Student: The target is a TrmB N-terminal domain-containing transcription regulator from Thermoprotei, possibly just one domain of it: MILDRVFVKTLYMEVLETFLENPNTVMSISEISRKLNKNVGSVFRIIPELKRRNIVEELQVSPKRYAYRLNLDDPIVVRLYEFYISLRKTVEVPKPR

The starting antibody Fv, numbered sequentially along its heavy (HC) and light (LC) chains, is: VH: QVQLVQSGAEVKKPGSSVKVSCKASGGSVESLGISWVRQAPGQGLEWMGWILSILGKINYAQKFQGRVIITADESSNTAYMELNSLKSEDTAVYYCAKGRLLYDKIYGGLLPRYLVIWGQGTMVTVSS VL: DIVLTQTPLSLPVSLGDQASISCRSSQSLVDIDGDNWLHWYLQKPGQSPKLLIYKASNRDSGVPDRFSGSGSGTDFTLKISRVEAEDLGVYFCSQSFEPPTFTFGAGTKLELK

This is the structural model for those sequences.
């Protein structure tokens, strides 16, 4: 996890980073839970908050199933993603001694 | 829901310029990844360029480099395409379109990768 | 630039027919992650183009399941299982394999016999 260099590590931040690491990917709650090795019910309680904040968009992937994707139509989310990429590049480059 | 509404038809003389507007609603123009595509009468589609102004990114097709200027104005929520030094071959319908923003590892950034919402088109006729 | 060649250029059909449209690319459109950067648009008479299929096989929201896209690399196909009157128009393939640039096929006109 890269965001815990700046922010307190919470399940909310772990789910947020999962979307930032997979900006092109549509993911179900079950897929997110498996990626994080977390309880499905815990992730289920996080997703509505990310929707309310316009961080993710909800997509109907079959008649009875929903999945979620990083909402790059939102200007705050575009800037958040660019911040995340900049942070990731900084961590991956060897620091001067 | 995002919608794109373009300015009306224009008739121009060779050597002049045209500036087509694309007003967005239901979203902020600076973050929408606006592409411009033209279609000559009875012909196919031709990509001209795109803008993602919130990140300061603009790209033009090589064919139009030096003749096309694509801008976005946040205060009016409107994107613009200006084509200079018009020729009869520039007679076409000009479309703006919102792209799906996707990250590309080789390009190293976000760009509109395919076009999900289109404006109604603006006919530009260049005749002497 | 990547050239997309569509065949046929005109496809006369009767309503209820199956239709098949080909798009061939001058170079492979599959990336290292296995994604094919080939898309399909429909332009109905007097209208703007509309997205049908993205990344070779994914239907856009609200596109009927009678539309299916297939293929990989250089050869791609759009199929319509049962043509309806609302499906008539010009179909374009498009590629976005080499960002930031894009190209389109010349189009295939689906029309009544």

Where do they meet?

Tutor: All structures and binding effects here are inferred by computation, not observed. The site includes the target's helical P75, V78, R79, Y81 and E82, strand residues E57 and R69, and loop residues N24, L72 and D73.

HC S31 in CDR-H1 touches target D73 and P75. In CDR-H2, HC I54 and L55 lie against the helical surface. In CDR-H3, HC K98 forms a salt bridge with target D73, and HC R100 with target E57 and D73. HC L101, L102, Y103 and L110 together cover target N24, L72 and Y81.

Student: What happens with HC I54→A + HC L55→P + HC L101→H?

Tutor: Computed binding goes down sharply. In the parent, HC I54 rests on target P75 and R79, HC L55 on target V78 and E82, and HC L101 on target L72. The variant cannot be placed reliably. Lost hydrophobic packing or proline's backbone constraint could be responsible, but no single mutation can be blamed.

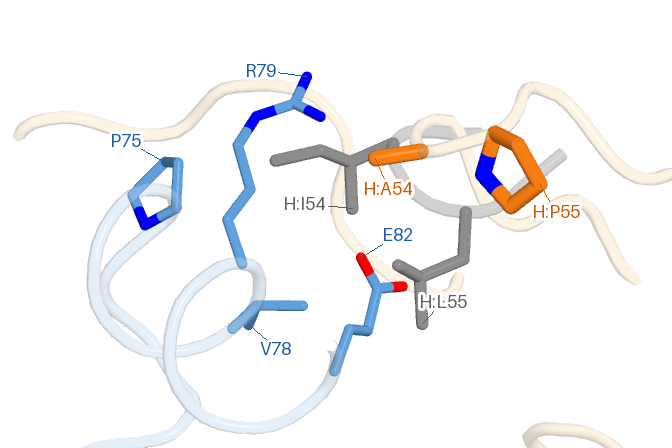
HC I54→A and HC L55→P near target P75, V78, R79 and E82, with old side chains gray, new ones orange and target residues blue. Dashes in these pictures mark polar contacts in a single prediction; only those that persist from model to model count as bonds in the text.

Student: And HC Y103→F?

Tutor: Predicted affinity is about unchanged, so the parent stays. Phenylalanine keeps the packing against target Y81 and the backbone hydrogen bond to target N24, and also touches target P23. The tyrosine hydroxyl appears dispensable.

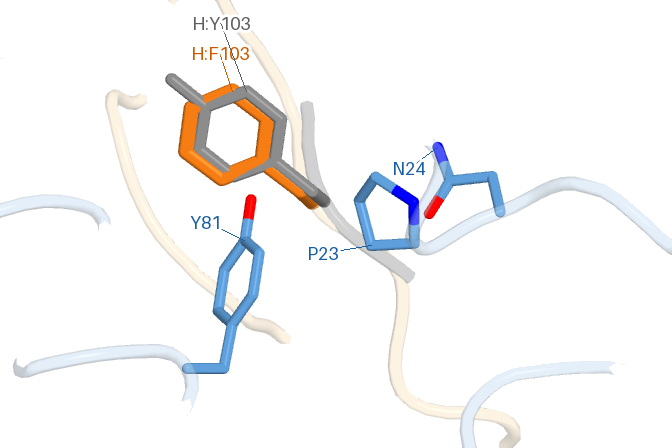
HC Y103→F beside target P23, N24 and Y81.

Student: How about HC S31→A + HC Y103→Q + LC W37→F?

Tutor: It comes out ahead in the prediction and becomes the parent. HC A31 loses serine's hydrogen bond to the target D73 backbone but stays against target P75. HC Q103 makes the same contacts as phenylalanine, suggesting that no ring is needed. LC position 37, in the framework, has no stable target contact with either residue. Elsewhere, HC S28 now meets target P75, and HC I54 reaches target V78. Which mutation helps is unresolved.

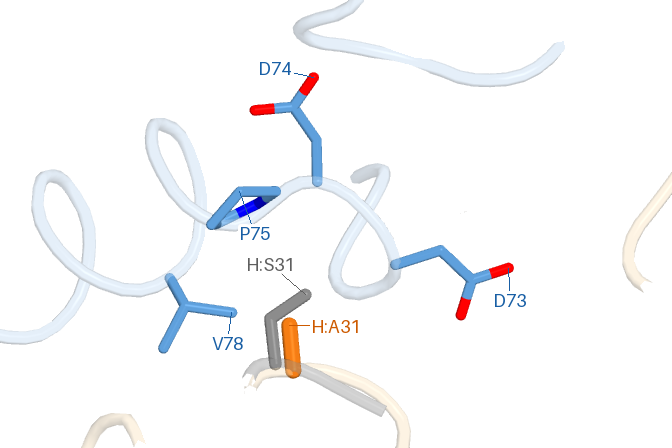
HC S31→A with target D73, D74, P75 and V78.

Student: What does HC L102→E + HC Y107→S do?

Tutor: Computed binding goes up, and both mutations carry forward. HC E102 lies against target N24 as leucine does. HC S107 makes a backbone hydrogen bond to target K89, where tyrosine has no lasting contact, and HC G108 gains one to target Y81. The loop may settle closer to the helix, though the two mutations' effects cannot be separated.

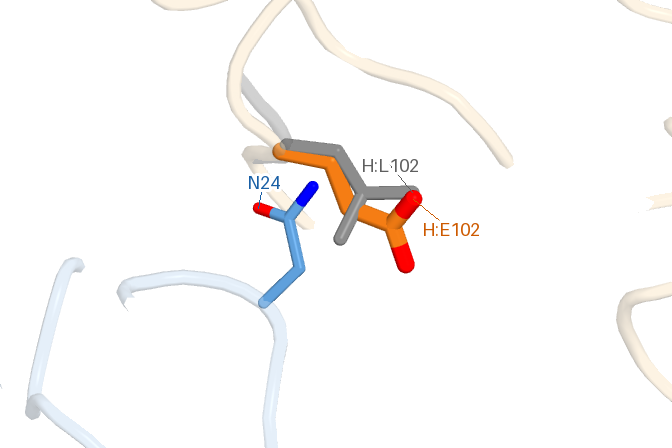
HC L102→E next to target N24.

Student: And HC L111→F?

Tutor: Predicted affinity increases, making this the parent. Neither side chain at this CDR-H3 position consistently touches the target, so contacts don't explain the gain. The larger ring might support the loop's shape.

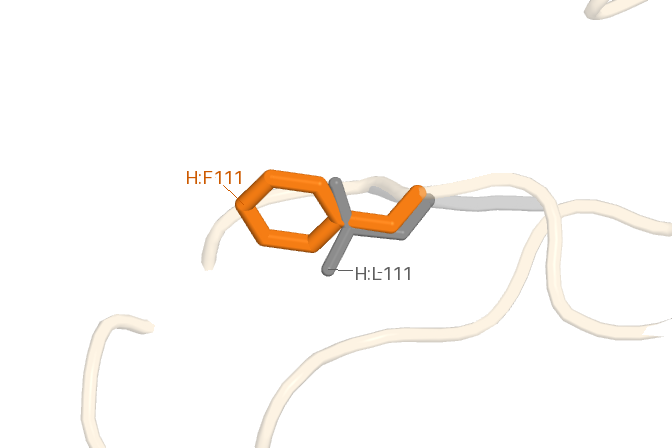
HC L111→F, with no target residue close enough to draw.

Student: What about HC G109→E?

Tutor: It comes out roughly level in the prediction and is not kept. Neither glycine nor glutamate engages the target, so this spot in CDR-H3 seems to have room for a charged side chain without profiting from it.

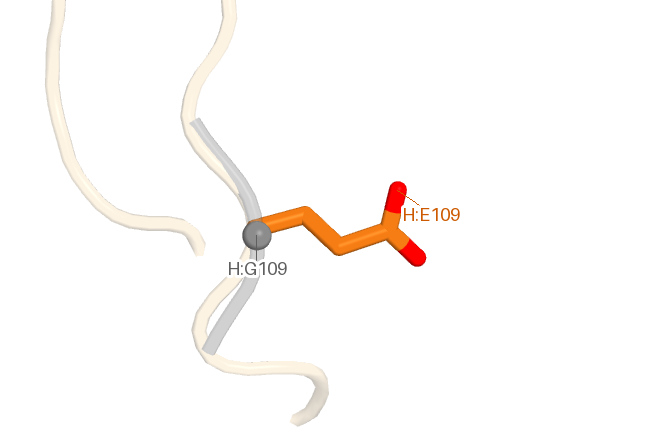
HC G109→E, with no target residue in drawing range.

Student: How does HC K98→W + HC E102→L fare?

Tutor: It falls far behind in the prediction. The parent has HC K98 paired with target D73 and HC E102 against target N24, while the variant has no dependable placement. Leucine at HC 102 is accommodated in earlier parents, so suspicion falls on trading lysine's charge for a bulky ring, although this trial doesn't isolate that.

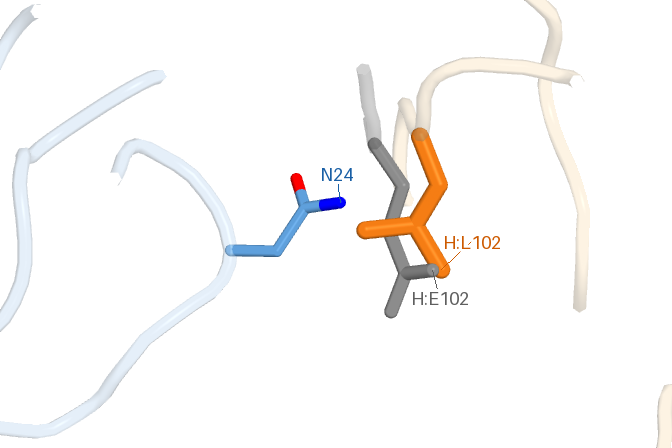
HC E102→L near target N24, with the variant laid onto the parent's pose.

Student: What follows from HC R113→A?

Tutor: Predicted affinity decreases. Neither arginine nor alanine holds a target contact, yet HC S28 loses its contact with target P75. This CDR-H3 arginine may help position the binding loops indirectly.

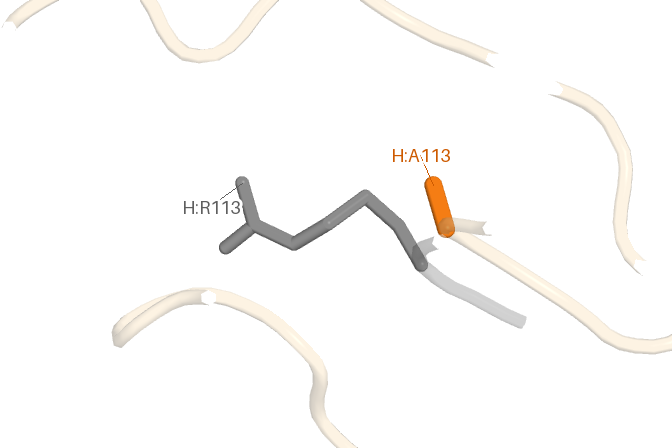
HC R113→A, with no target residue near enough to show.

Student: And HC L55→W + HC R100→Q?

Tutor: Computed binding goes down steeply. In the parent, HC L55 covers target V78 and E82, and HC R100 pairs with target E57. The variant's pose is too uncertain to assign contacts. Tryptophan might crowd the helix, and neutral glutamine cannot form a salt bridge; either could matter.

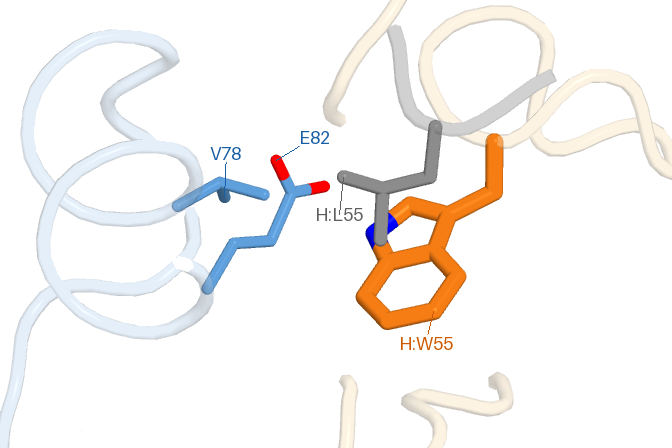
HC L55→W with target V78 and E82.

Student: What does LC I32→S give?

Tutor: Predicted affinity holds about steady, and the parent stays. This CDR-L1 position makes no persistent target contact before or after, which may be why swapping a hydrophobic side chain for a small polar one matters little.

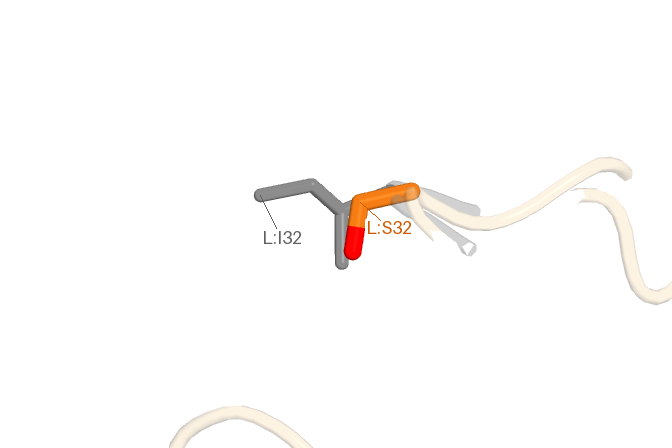
LC I32→S, with no target residue close enough to appear.

Student: How about HC I54→V + HC K57→R?

Tutor: The prediction is about even with the parent, so neither is kept. Valine retains target P75 and R79, adding packing against target V78 and a backbone hydrogen bond to target R79. HC R57 forms a salt bridge with target E82, where lysine has no stable contact. HC E30 and A31 also gain contacts with target P75 and D73, respectively. Extra contacts need not raise computed binding; the cost of stripping water from charged groups might offset them.

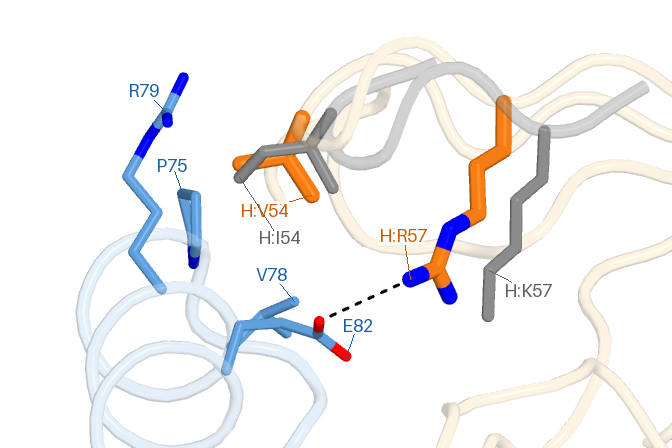
HC I54→V + HC K57→R alongside target P75, V78, R79 and E82.

Student: And HC R100→G?

Tutor: There is a large decrease in predicted affinity. Arginine pairs with target E57 despite sitting near the positive target R69, whereas glycine holds no contact. HC Q103 also loses its packing against target Y81, although HC L101 gains a backbone hydrogen bond to target N24. This single mutation suggests that arginine's salt bridge, and perhaps its influence on loop shape, outweighs the nearby repulsion.

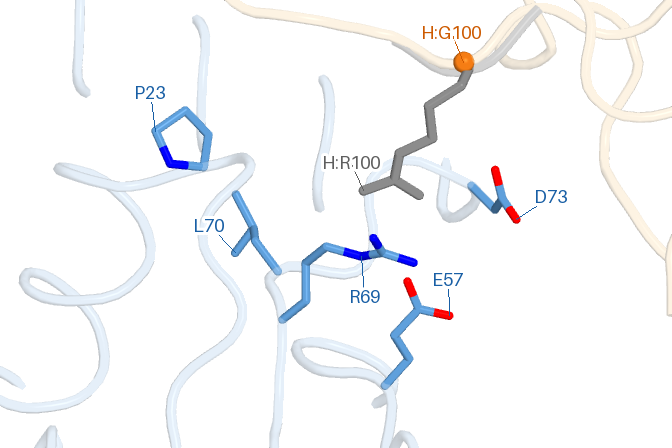
HC R100→G among target P23, E57, R69, L70 and D73.

Student: What happens with HC I54→V + HC G109→E?

Tutor: Computed binding is essentially unchanged, and the parent stays. Valine again keeps isoleucine's contacts, adding target V78 and the backbone bond to target R79. HC E30 meets target P75, while HC position 109 remains unengaged. Both mutations again look tolerated.

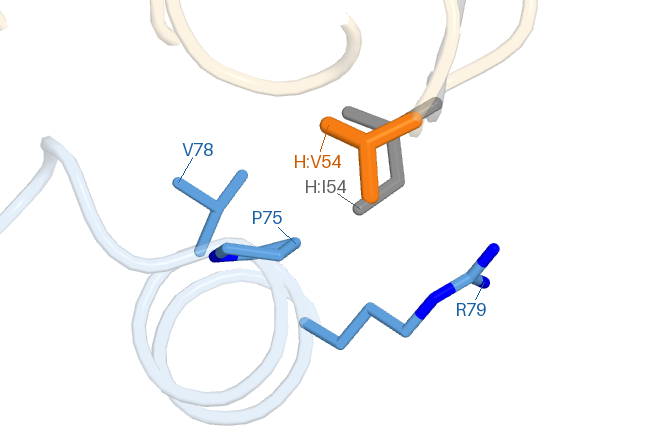
HC I54→V against target P75, V78 and R79.

Student: And HC K98→A + HC G108→L?

Tutor: This pair comes out far behind in the prediction. In the parent, HC K98 pairs with target D73 and HC G108 makes a backbone hydrogen bond to target Y81; no trustworthy pose emerges for the variant. Alanine removes the charge, and leucine may not fit where glycine approaches the helix. Both trials replacing HC K98 fare badly, but each includes another mutation.

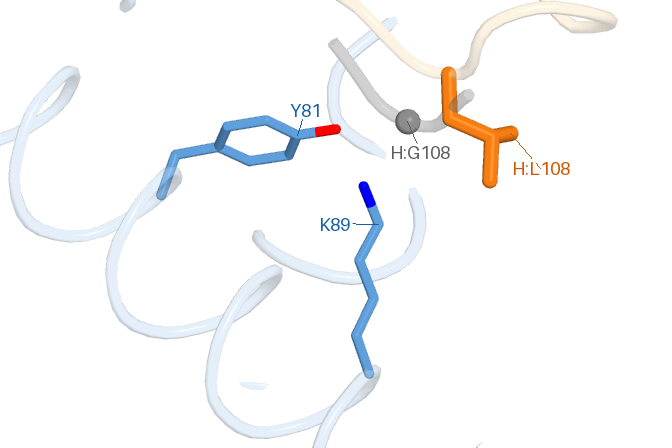
HC G108→L near target Y81 and K89, with the variant superimposed on the parent's pose.

Student: What about HC I54→F?

Tutor: Predicted affinity decreases greatly. Phenylalanine keeps target R79 but touches target V78 in place of P75. Since isoleucine and valine both reach that proline and fare similarly, this patch probably suits a compact branched side chain better than a broad ring.

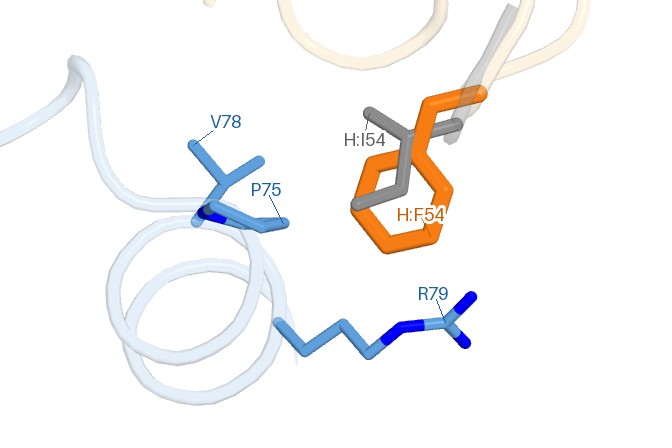
HC I54→F beside target P75, V78 and R79.

Student: Which design is best overall?

Tutor: The one carrying HC S31→A + HC L102→E + HC Y103→Q + HC Y107→S + HC L111→F + LC W37→F. It comes out far ahead of the start in the prediction, with moderate confidence in its modelled interface. Its sequence is: VH: QVQLVQSGAEVKKPGSSVKVSCKASGGSVEALGISWVRQAPGQGLEWMGWILSILGKINYAQKFQGRVIITADESSNTAYMELNSLKSEDTAVYYCAKGRLEQDKISGGLFPRYLVIWGQGTMVTVSS VL: DIVLTQTPLSLPVSLGDQASISCRSSQSLVDIDGDNFLHWYLQKPGQSPKLLIYKASNRDSGVPDRFSGSGSGTDFTLKISRVEAEDLGVYFCSQSFEPPTFTFGAGTKLELK

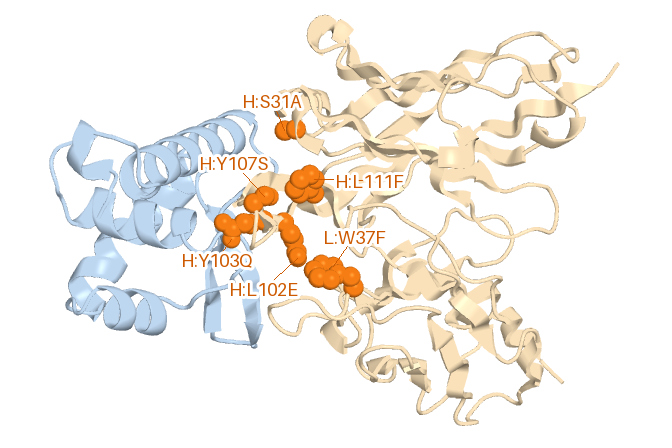
The final complex, with the target pale blue, the binder pale orange and side chains that differ from the start as orange spheres.

Student: So what does this target want from a binder?

Tutor: The predictions favor positive side chains facing its acidic residues: HC R100 at target E57 and, less directly supported, HC K98 at target D73. They favor isoleucine or valine at HC 54 against target P75 and R79. Leucines at HC 55, 101 and 110 supply further packing across target L72, V78, Y81 and E82, though none is tested alone.

CDR-H3 also makes backbone hydrogen bonds, from HC 103, 107 and 108 to target N24, K89 and Y81, respectively. HC 103 accepts a ring or glutamine, while the best design has small residues at the other two. Away from direct contact, the predictions prefer HC F111 and R113. They argue against phenylalanine at HC 54, removing the salt-bridging charges, and assuming that a residue without target contacts is free to change.